# Reshaping a minibinder against CheY

On the chemotaxis protein CheY from Thermodesulfobacteriota, two helices and the loops that follow them form a patch of mixed chemistry. Nonpolar isoleucine, leucine and methionine side chains lie beside an arginine, several lysines and a glutamine, while the loops contribute aspartates and an asparagine. This is the surface that our 70-residue helical minibinder covers.

The target sequence: MTALAKKIRLLLVDDEDGYLEVLSKRLNKRNLNVTAINNGAEAIQALRKNDYDVAVVDLKMEDMDGIEVLKIFKKMDPSLEVIILTGHGSEQAAREGINMGAFDYLTKPCDLKVLLERIEAAMQAKN

The starting binder: MSPEEYRELLKKADKEIIFAMIEGNFEALKDKFSKEELEIILKELKEEGNSKRMKKDIKELEKLIKSMDQ

Computed backbone of the complex, before any changes:
Amino acid sequence: MTALAKKIRLLLVDDEDGYLEVLSKRLNKRNLNVTAINNGAEAIQALRKNDYDVAVVDLKMEDMDGIEVLKIFKKMDPSLEVIILTGHGSEQAAREGINMGAFDYLTKPCDLKVLLERIEAAMQAKN
Amino acid sequence: MSPEEYRELLKKADKEIIFAMIEGNFEALKDKFSKEELEIILKELKEEGNSKRMKKDIKELEKLIKSMDQ
Repeated sequence: MTALAKKIRLLLVDDEDGYLEVLSKRLNKRNLNVTAINNGAEAIQALRKNDYDVAVVDLKMEDMDGIEVLKIFKKMDPSLEVIILTGHGSEQAAREGINMGAFDYLTKPCDLKVLLERIEAAMQAKN
Repeated sequence: MSPEEYRELLKKADKEIIFAMIEGNFEALKDKFSKEELEIILKELKEEGNSKRMKKDIKELEKLIKSMDQ
């Protein structure tokens, strides 16, 4: 019970509902507190209303570019560490994300263990 | 104000406050909302405010509303 006070508050943003649901469940089982949002606009509202430690953001979303979401997130909360997670990615997009302040860039499919390691690394960077 | 008008006000407010936050220009909100509308929005934010960003938005909105007494 008391160990739950140290859960990483994760904002997970991806417009692919099936992937979002599965990944959210797997991450919650690993003692994270996951808020899963399926579009950029609602993710921005979630960050306005609640505090998060780390965000994981997909680049390819129908309503908003993930780089745009990243830029807005960093303006809203410079202390939020953002990991870009995307499918067959562009190395150019990865570099743009890092240049805009992303903590890391990962491609799908991503091993859950690797993703967890990078989330924990992002959390360490905040402290 | 009708329930429908109230809901539309808050939907517009969510969008415009995000713009004000990003642009660093809460003064622009006085061009989008009346003082009375801003007071309604402020009340709603205070009921929902639990993040550091929401607390900042509340402070900025309080400052703006006070400036409109002139």

All structures and binding outcomes here come from computational predictions of the complex, not from measurements. Each mutant makes one substitution in the best design so far and is compared with that design.

## p.Arg53Leu

The p.Arg53Leu mutant shows reduced predicted binding to the target. Binder Arg53, in helix 4, forms salt bridges with target Asp51 and Asp77, hydrogen-bonds to the backbone of target Leu47 and Asn50, and rests against target Leu47, Met76 and Asp77.

With leucine, the binder cannot be placed reliably, so its new contacts are unknown. Leucine's side chain has neither charge nor hydrogen-bond donors, which probably accounts for the loss. Arginine stays.

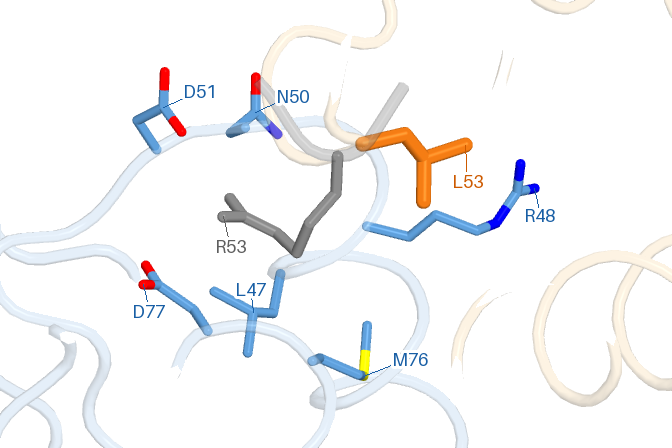
The p.Arg53Leu mutant laid onto the earlier design's pose, with the old side chain in gray, the new one in orange, and target Leu47, Arg48, Asn50, Asp51, Met76 and Asp77 in blue. Here and below, any dashes link polar atoms that lie close in one sampled model; only those that persist from model to model count as bonds in the text.

## p.Met21Lys

Engagement of the target by the p.Met21Lys mutant is predicted to wane. In helix 1, binder Met21 lies against target Arg48 and Met76. The lysine version yields no trustworthy arrangement of the complex, but a positive charge seems a poor match for a spot between a nonpolar methionine and an already positive arginine. Methionine is kept.

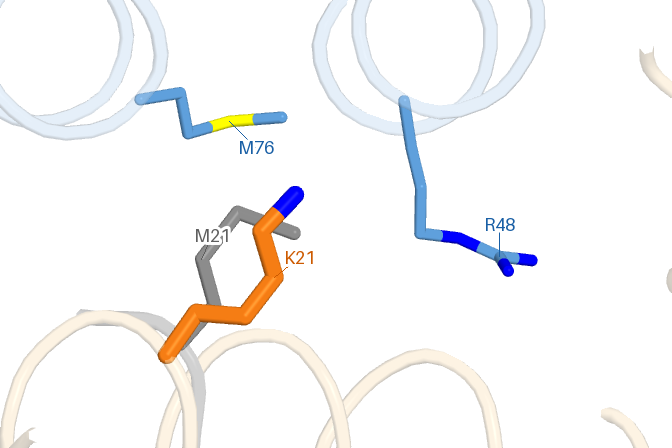
Binder p.Met21Lys beside target Arg48 and Met76.

## p.Asn50Glu

Carrying p.Asn50Glu, the binder is expected to bind much like the best design so far. Its own Asn50, in a loop, only grazes target Lys49 and Asp51, and glutamate merely brushes that lysine. The opposite charges form no salt bridge, which may be why the substitution makes little difference. It is not carried forward.

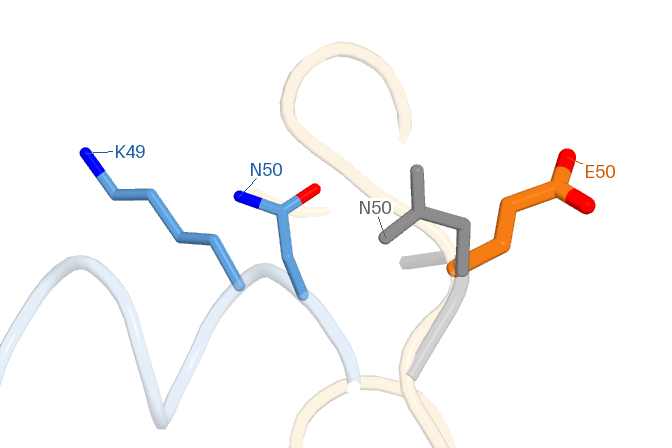
Binder p.Asn50Glu with the target's Lys49 and Asn50.

## p.Asp57Glu

In the p.Asp57Glu mutant, predicted recognition of the target is better. Binder Asp57, in helix 4, already forms a salt bridge with target Arg48. Glutamate keeps that bridge and also leans against the arginine, plausibly because its extra methylene gives it more reach.

Elsewhere, binder Asp14 loses its packing against target Gln45, as does binder Met21 against target Arg48. Even so, this mutant becomes the best design so far.

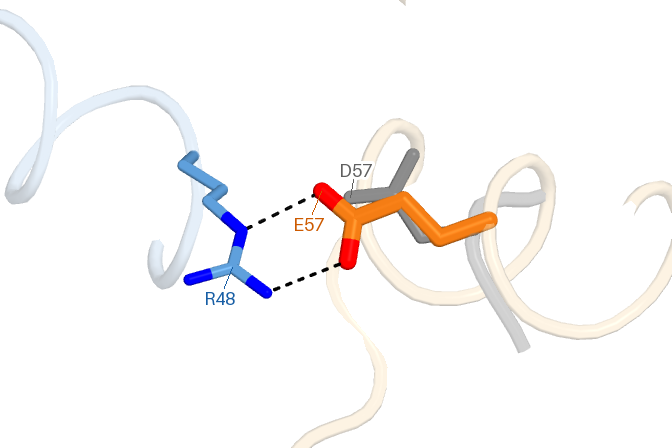
Binder p.Asp57Glu next to target Arg48.

## p.Asp14Trp

With p.Asp14Trp, predicted binding goes down. Binder Asp14, in helix 1, also pairs its charge with target Arg48. Tryptophan replaces that salt bridge with packing against the same residue, and binder Lys52 gains contact with target Asp51. The added packing apparently cannot make up for the lost polar interaction, so aspartate remains.

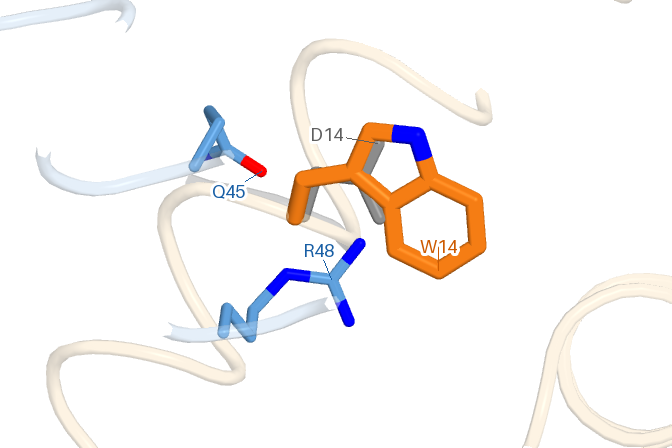
Binder p.Asp14Trp with target Gln45 and Arg48.

## p.Glu57Trp

The p.Glu57Trp mutant shows weaker modelled binding. Where binder Glu57 offers target Arg48 both packing and a salt bridge, tryptophan finds no consistent contact with the target.

Other contacts shift too. Binder Glu48 gains a salt bridge to target Arg48, binder Arg53 stops packing against that arginine, and binder Asn50 and Ser51 gain backbone hydrogen bonds with target Lys49. The gains seem too little to replace a well-placed acid, and Glu57 is retained.

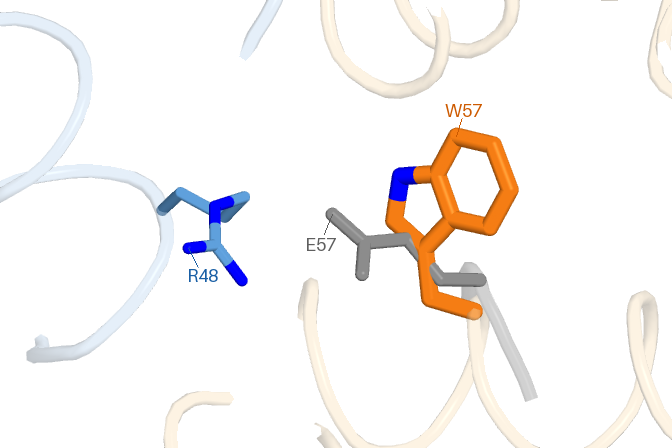
Binder p.Glu57Trp alongside target Arg48.

## p.Ile18Val

Engagement of the target by the p.Ile18Val mutant is predicted to intensify. Binder Ile18, in helix 1, touches target Ile44, Gln45 and Arg48. Valine, one carbon smaller, keeps only the nonpolar contact with target Ile44.

Meanwhile, binder Asp14 recovers its packing against target Gln45 and adds a backbone hydrogen bond to it. The smaller side chain may let helix 1 settle more comfortably against the target. Val18 joins Glu57 in the best design so far.

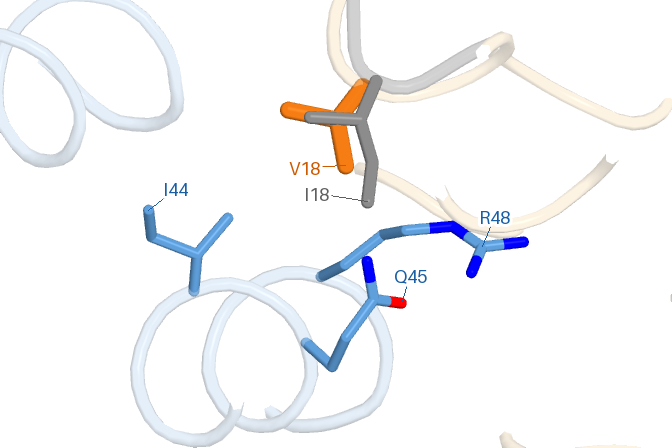
Binder p.Ile18Val among target Ile44, Gln45 and Arg48.

## p.Leu45Ser

Carrying p.Leu45Ser, the binder is predicted to bind far better than the best design so far. Direct contacts do not explain this: at this helix 3 position, leucine and serine alike hardly reach target Arg48.

The changes appear elsewhere. Binder Glu48 now packs against target Lys49, and the backbones of binder Asn50 and Ser51 hydrogen-bond to that lysine's backbone. Binder Lys52 gives up its salt bridge to target Asp77, while binder Arg53 and Glu57 lose packing against target Arg48.

Perhaps serine lets the end of helix 3 and the following loop sit differently. The backbone bonds are unlikely to be the whole story, since they also appear with p.Glu57Trp, which fares worse. Ser45 is carried forward.

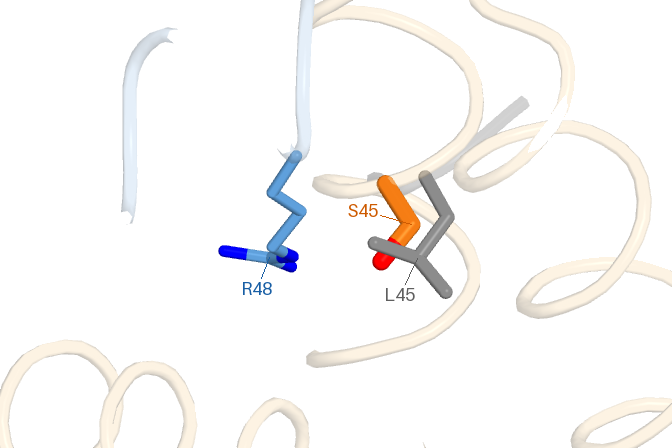
Binder p.Leu45Ser shown with target Arg48.

## p.Met54Trp

In the p.Met54Trp mutant, computed recognition of the target is far poorer. Binder Met54, in helix 4, rests on target Arg48 and Lys49, and tryptophan does the same. However, binder Glu48 and Ser51 lose their packing against target Lys49, and binder Lys52 loses its backbone hydrogen bond to target Asp51. The large, rigid ring probably pushes its neighbours out of position. Methionine stays.

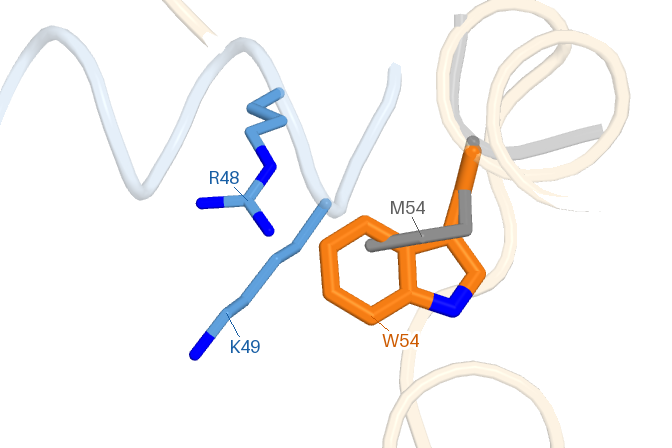
Binder p.Met54Trp beside target Arg48 and Lys49.

## p.Asp14Asn

With p.Asp14Asn, predicted binding stays about where it is. Asparagine preserves the packing and backbone hydrogen bond that binder Asp14 makes with target Gln45, and trades the salt bridge to target Arg48 for a hydrogen bond. Taken with the tryptophan result, this suggests that the position needs a polar partner for the arginine, though not necessarily a charged one. The design keeps aspartate.

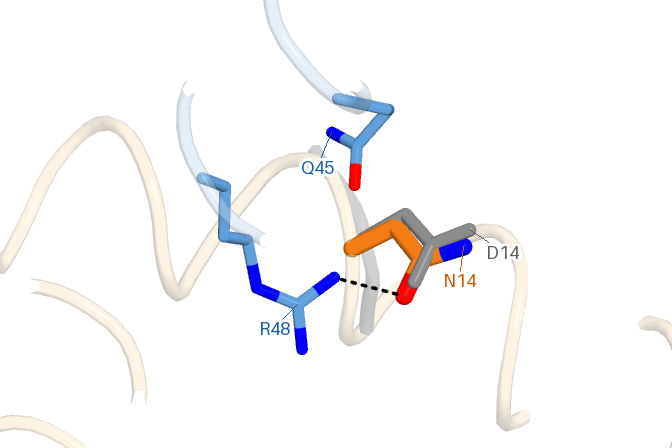
Binder p.Asp14Asn next to target Gln45 and Arg48.

## p.Lys52Glu

The p.Lys52Glu mutant shows essentially unchanged predicted binding. Binder Lys52, at the start of helix 4, makes a backbone hydrogen bond to target Asp51. With glutamate that bond is no longer seen, and a negative charge sits near the negative aspartate. This looks unfavorable, so the contacts leave the neutral outcome unexplained. Lysine remains.

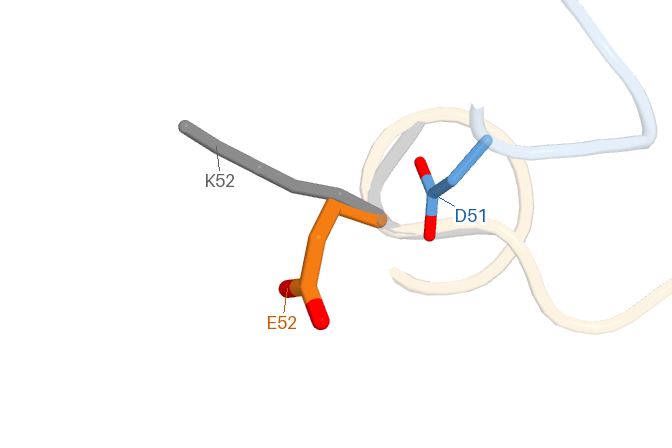
Binder p.Lys52Glu near target Asp51.

## p.Met54Leu

Engagement of the target by the p.Met54Leu mutant is predicted to hold steady. Leucine only skims target Arg48 and Lys49, against which binder Met54 packs. Since lighter contact is tolerated and tryptophan is not, avoiding bulk may matter more here than close packing. The substitution is not adopted.

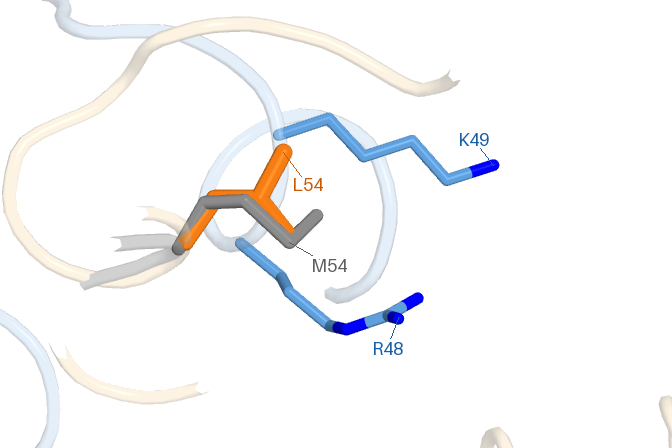
Binder p.Met54Leu with target Arg48 and Lys49.

## p.Val18Gln

Carrying p.Val18Gln, the binder is expected to bind far worse than the best design so far. Glutamine keeps valine's contact with target Ile44 and adds a hydrogen bond to target Gln45, while binder Arg53 regains packing against target Arg48.

Yet binder Asn50 and Ser51 lose their backbone bonds to target Lys49. A longer, polar side chain may change how the whole binder sits, which would fit compact valine doing better than both isoleucine and glutamine. Valine is kept.

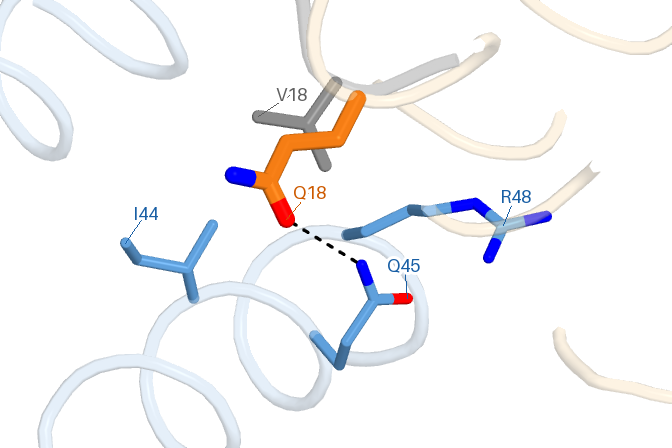
Binder p.Val18Gln among target Ile44, Gln45 and Arg48.

## p.Ser51Phe

In the p.Ser51Phe mutant, modelled recognition of the target is far poorer. Binder Ser51, in the loop before helix 4, hydrogen-bonds to the backbone of target Arg48, pairs backbone to backbone with target Lys49, and nestles against target Lys49 and Asn50.

The mutant's placement is too uncertain to read contacts from. Phenylalanine lacks serine's hydroxyl and is probably too large for such a close approach. Serine stays.

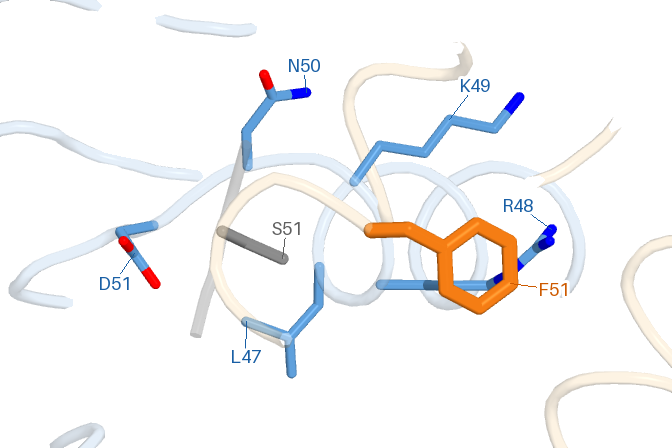
The p.Ser51Phe mutant laid onto the earlier design's pose, with target Leu47, Arg48, Lys49, Asn50 and Asp51.

## p.Ile17Val

With p.Ile17Val, computed binding stays roughly level. Binder Ile17, in helix 1, lies against target Arg48, which the shorter valine scarcely reaches. That packing therefore seems to contribute little. Isoleucine is retained.

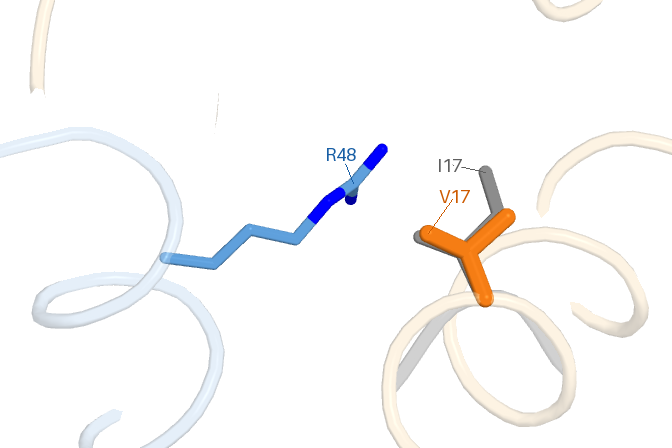
Binder p.Ile17Val alongside target Arg48.

## p.Ile17Trp

The p.Ile17Trp mutant shows sharply reduced predicted binding. Like isoleucine, tryptophan packs against target Arg48. Binder Arg53 now does so too, and binder Lys52 regains its salt bridge to target Asp77.

As with p.Val18Gln, though, the backbone bonds from binder Asn50 and Ser51 to target Lys49 disappear. Extra bulk on helix 1 plausibly shifts the binder enough to disturb that loop. The substitution is dropped.

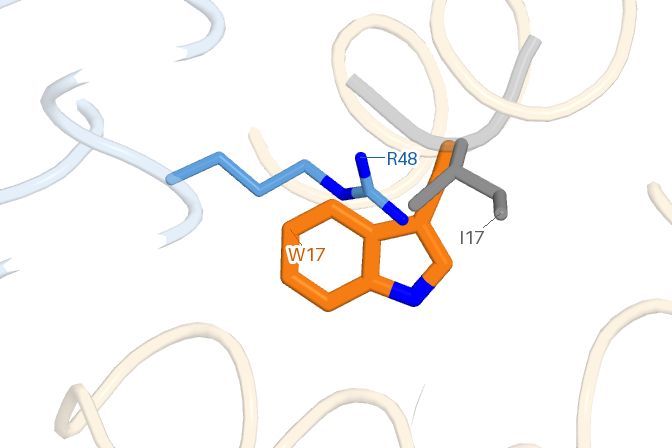
Binder p.Ile17Trp beside target Arg48.

## The resulting design: p.Ile18Val, p.Leu45Ser and p.Asp57Glu

The best design overall carries these three substitutions. It is predicted to bind far better than the starting binder, and its interface is modelled with confidence.

Its sequence: MSPEEYRELLKKADKEIVFAMIEGNFEALKDKFSKEELEIILKESKEEGNSKRMKKEIKELEKLIKSMDQ

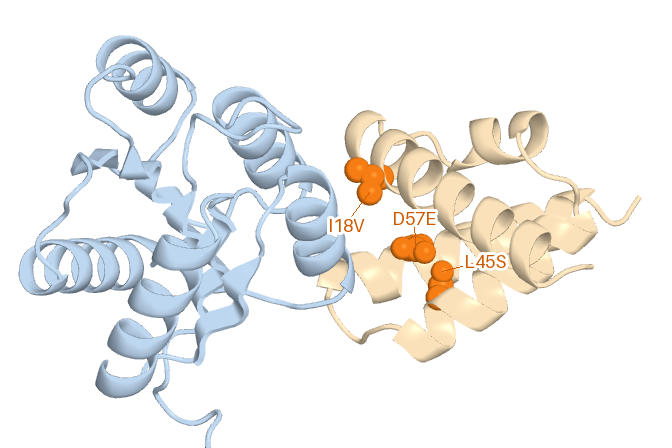
The whole final complex, with the target in pale blue, the binder in pale orange, and the side chains changed by p.Ile18Val, p.Leu45Ser and p.Asp57Glu as orange spheres.

## What this CheY surface wants

The predictions favor polar partners around target Arg48. At binder position 57, glutamate does better than aspartate, while at position 14 either aspartate or asparagine serves. Binder Glu48 also bridges to target Arg48 and Lys49, although no mutant tests it.

They also favor arginine at binder position 53, reaching target Asp51, Asp77 and the nearby backbone, and a small serine at position 51, where the binder's loop meets the backbone of target Arg48 and Lys49. At binder position 45, serine is much preferred to leucine, apparently through an indirect effect.

The nonpolar contacts suit side chains of modest size: binder Val18 on target Ile44, binder Met21 on target Met76, and the untested binder Ile22 on target Ile72 and Lys75. Binder position 17 accepts isoleucine or valine, and position 54 methionine or leucine.

On the binder, the predictions argue against leucine at 53, lysine at 21, glutamine at 18, and large aromatic side chains at 14, 17, 51, 54 and 57. A substitution is best judged across the whole interface, because a contact gained in one place can come with losses in another.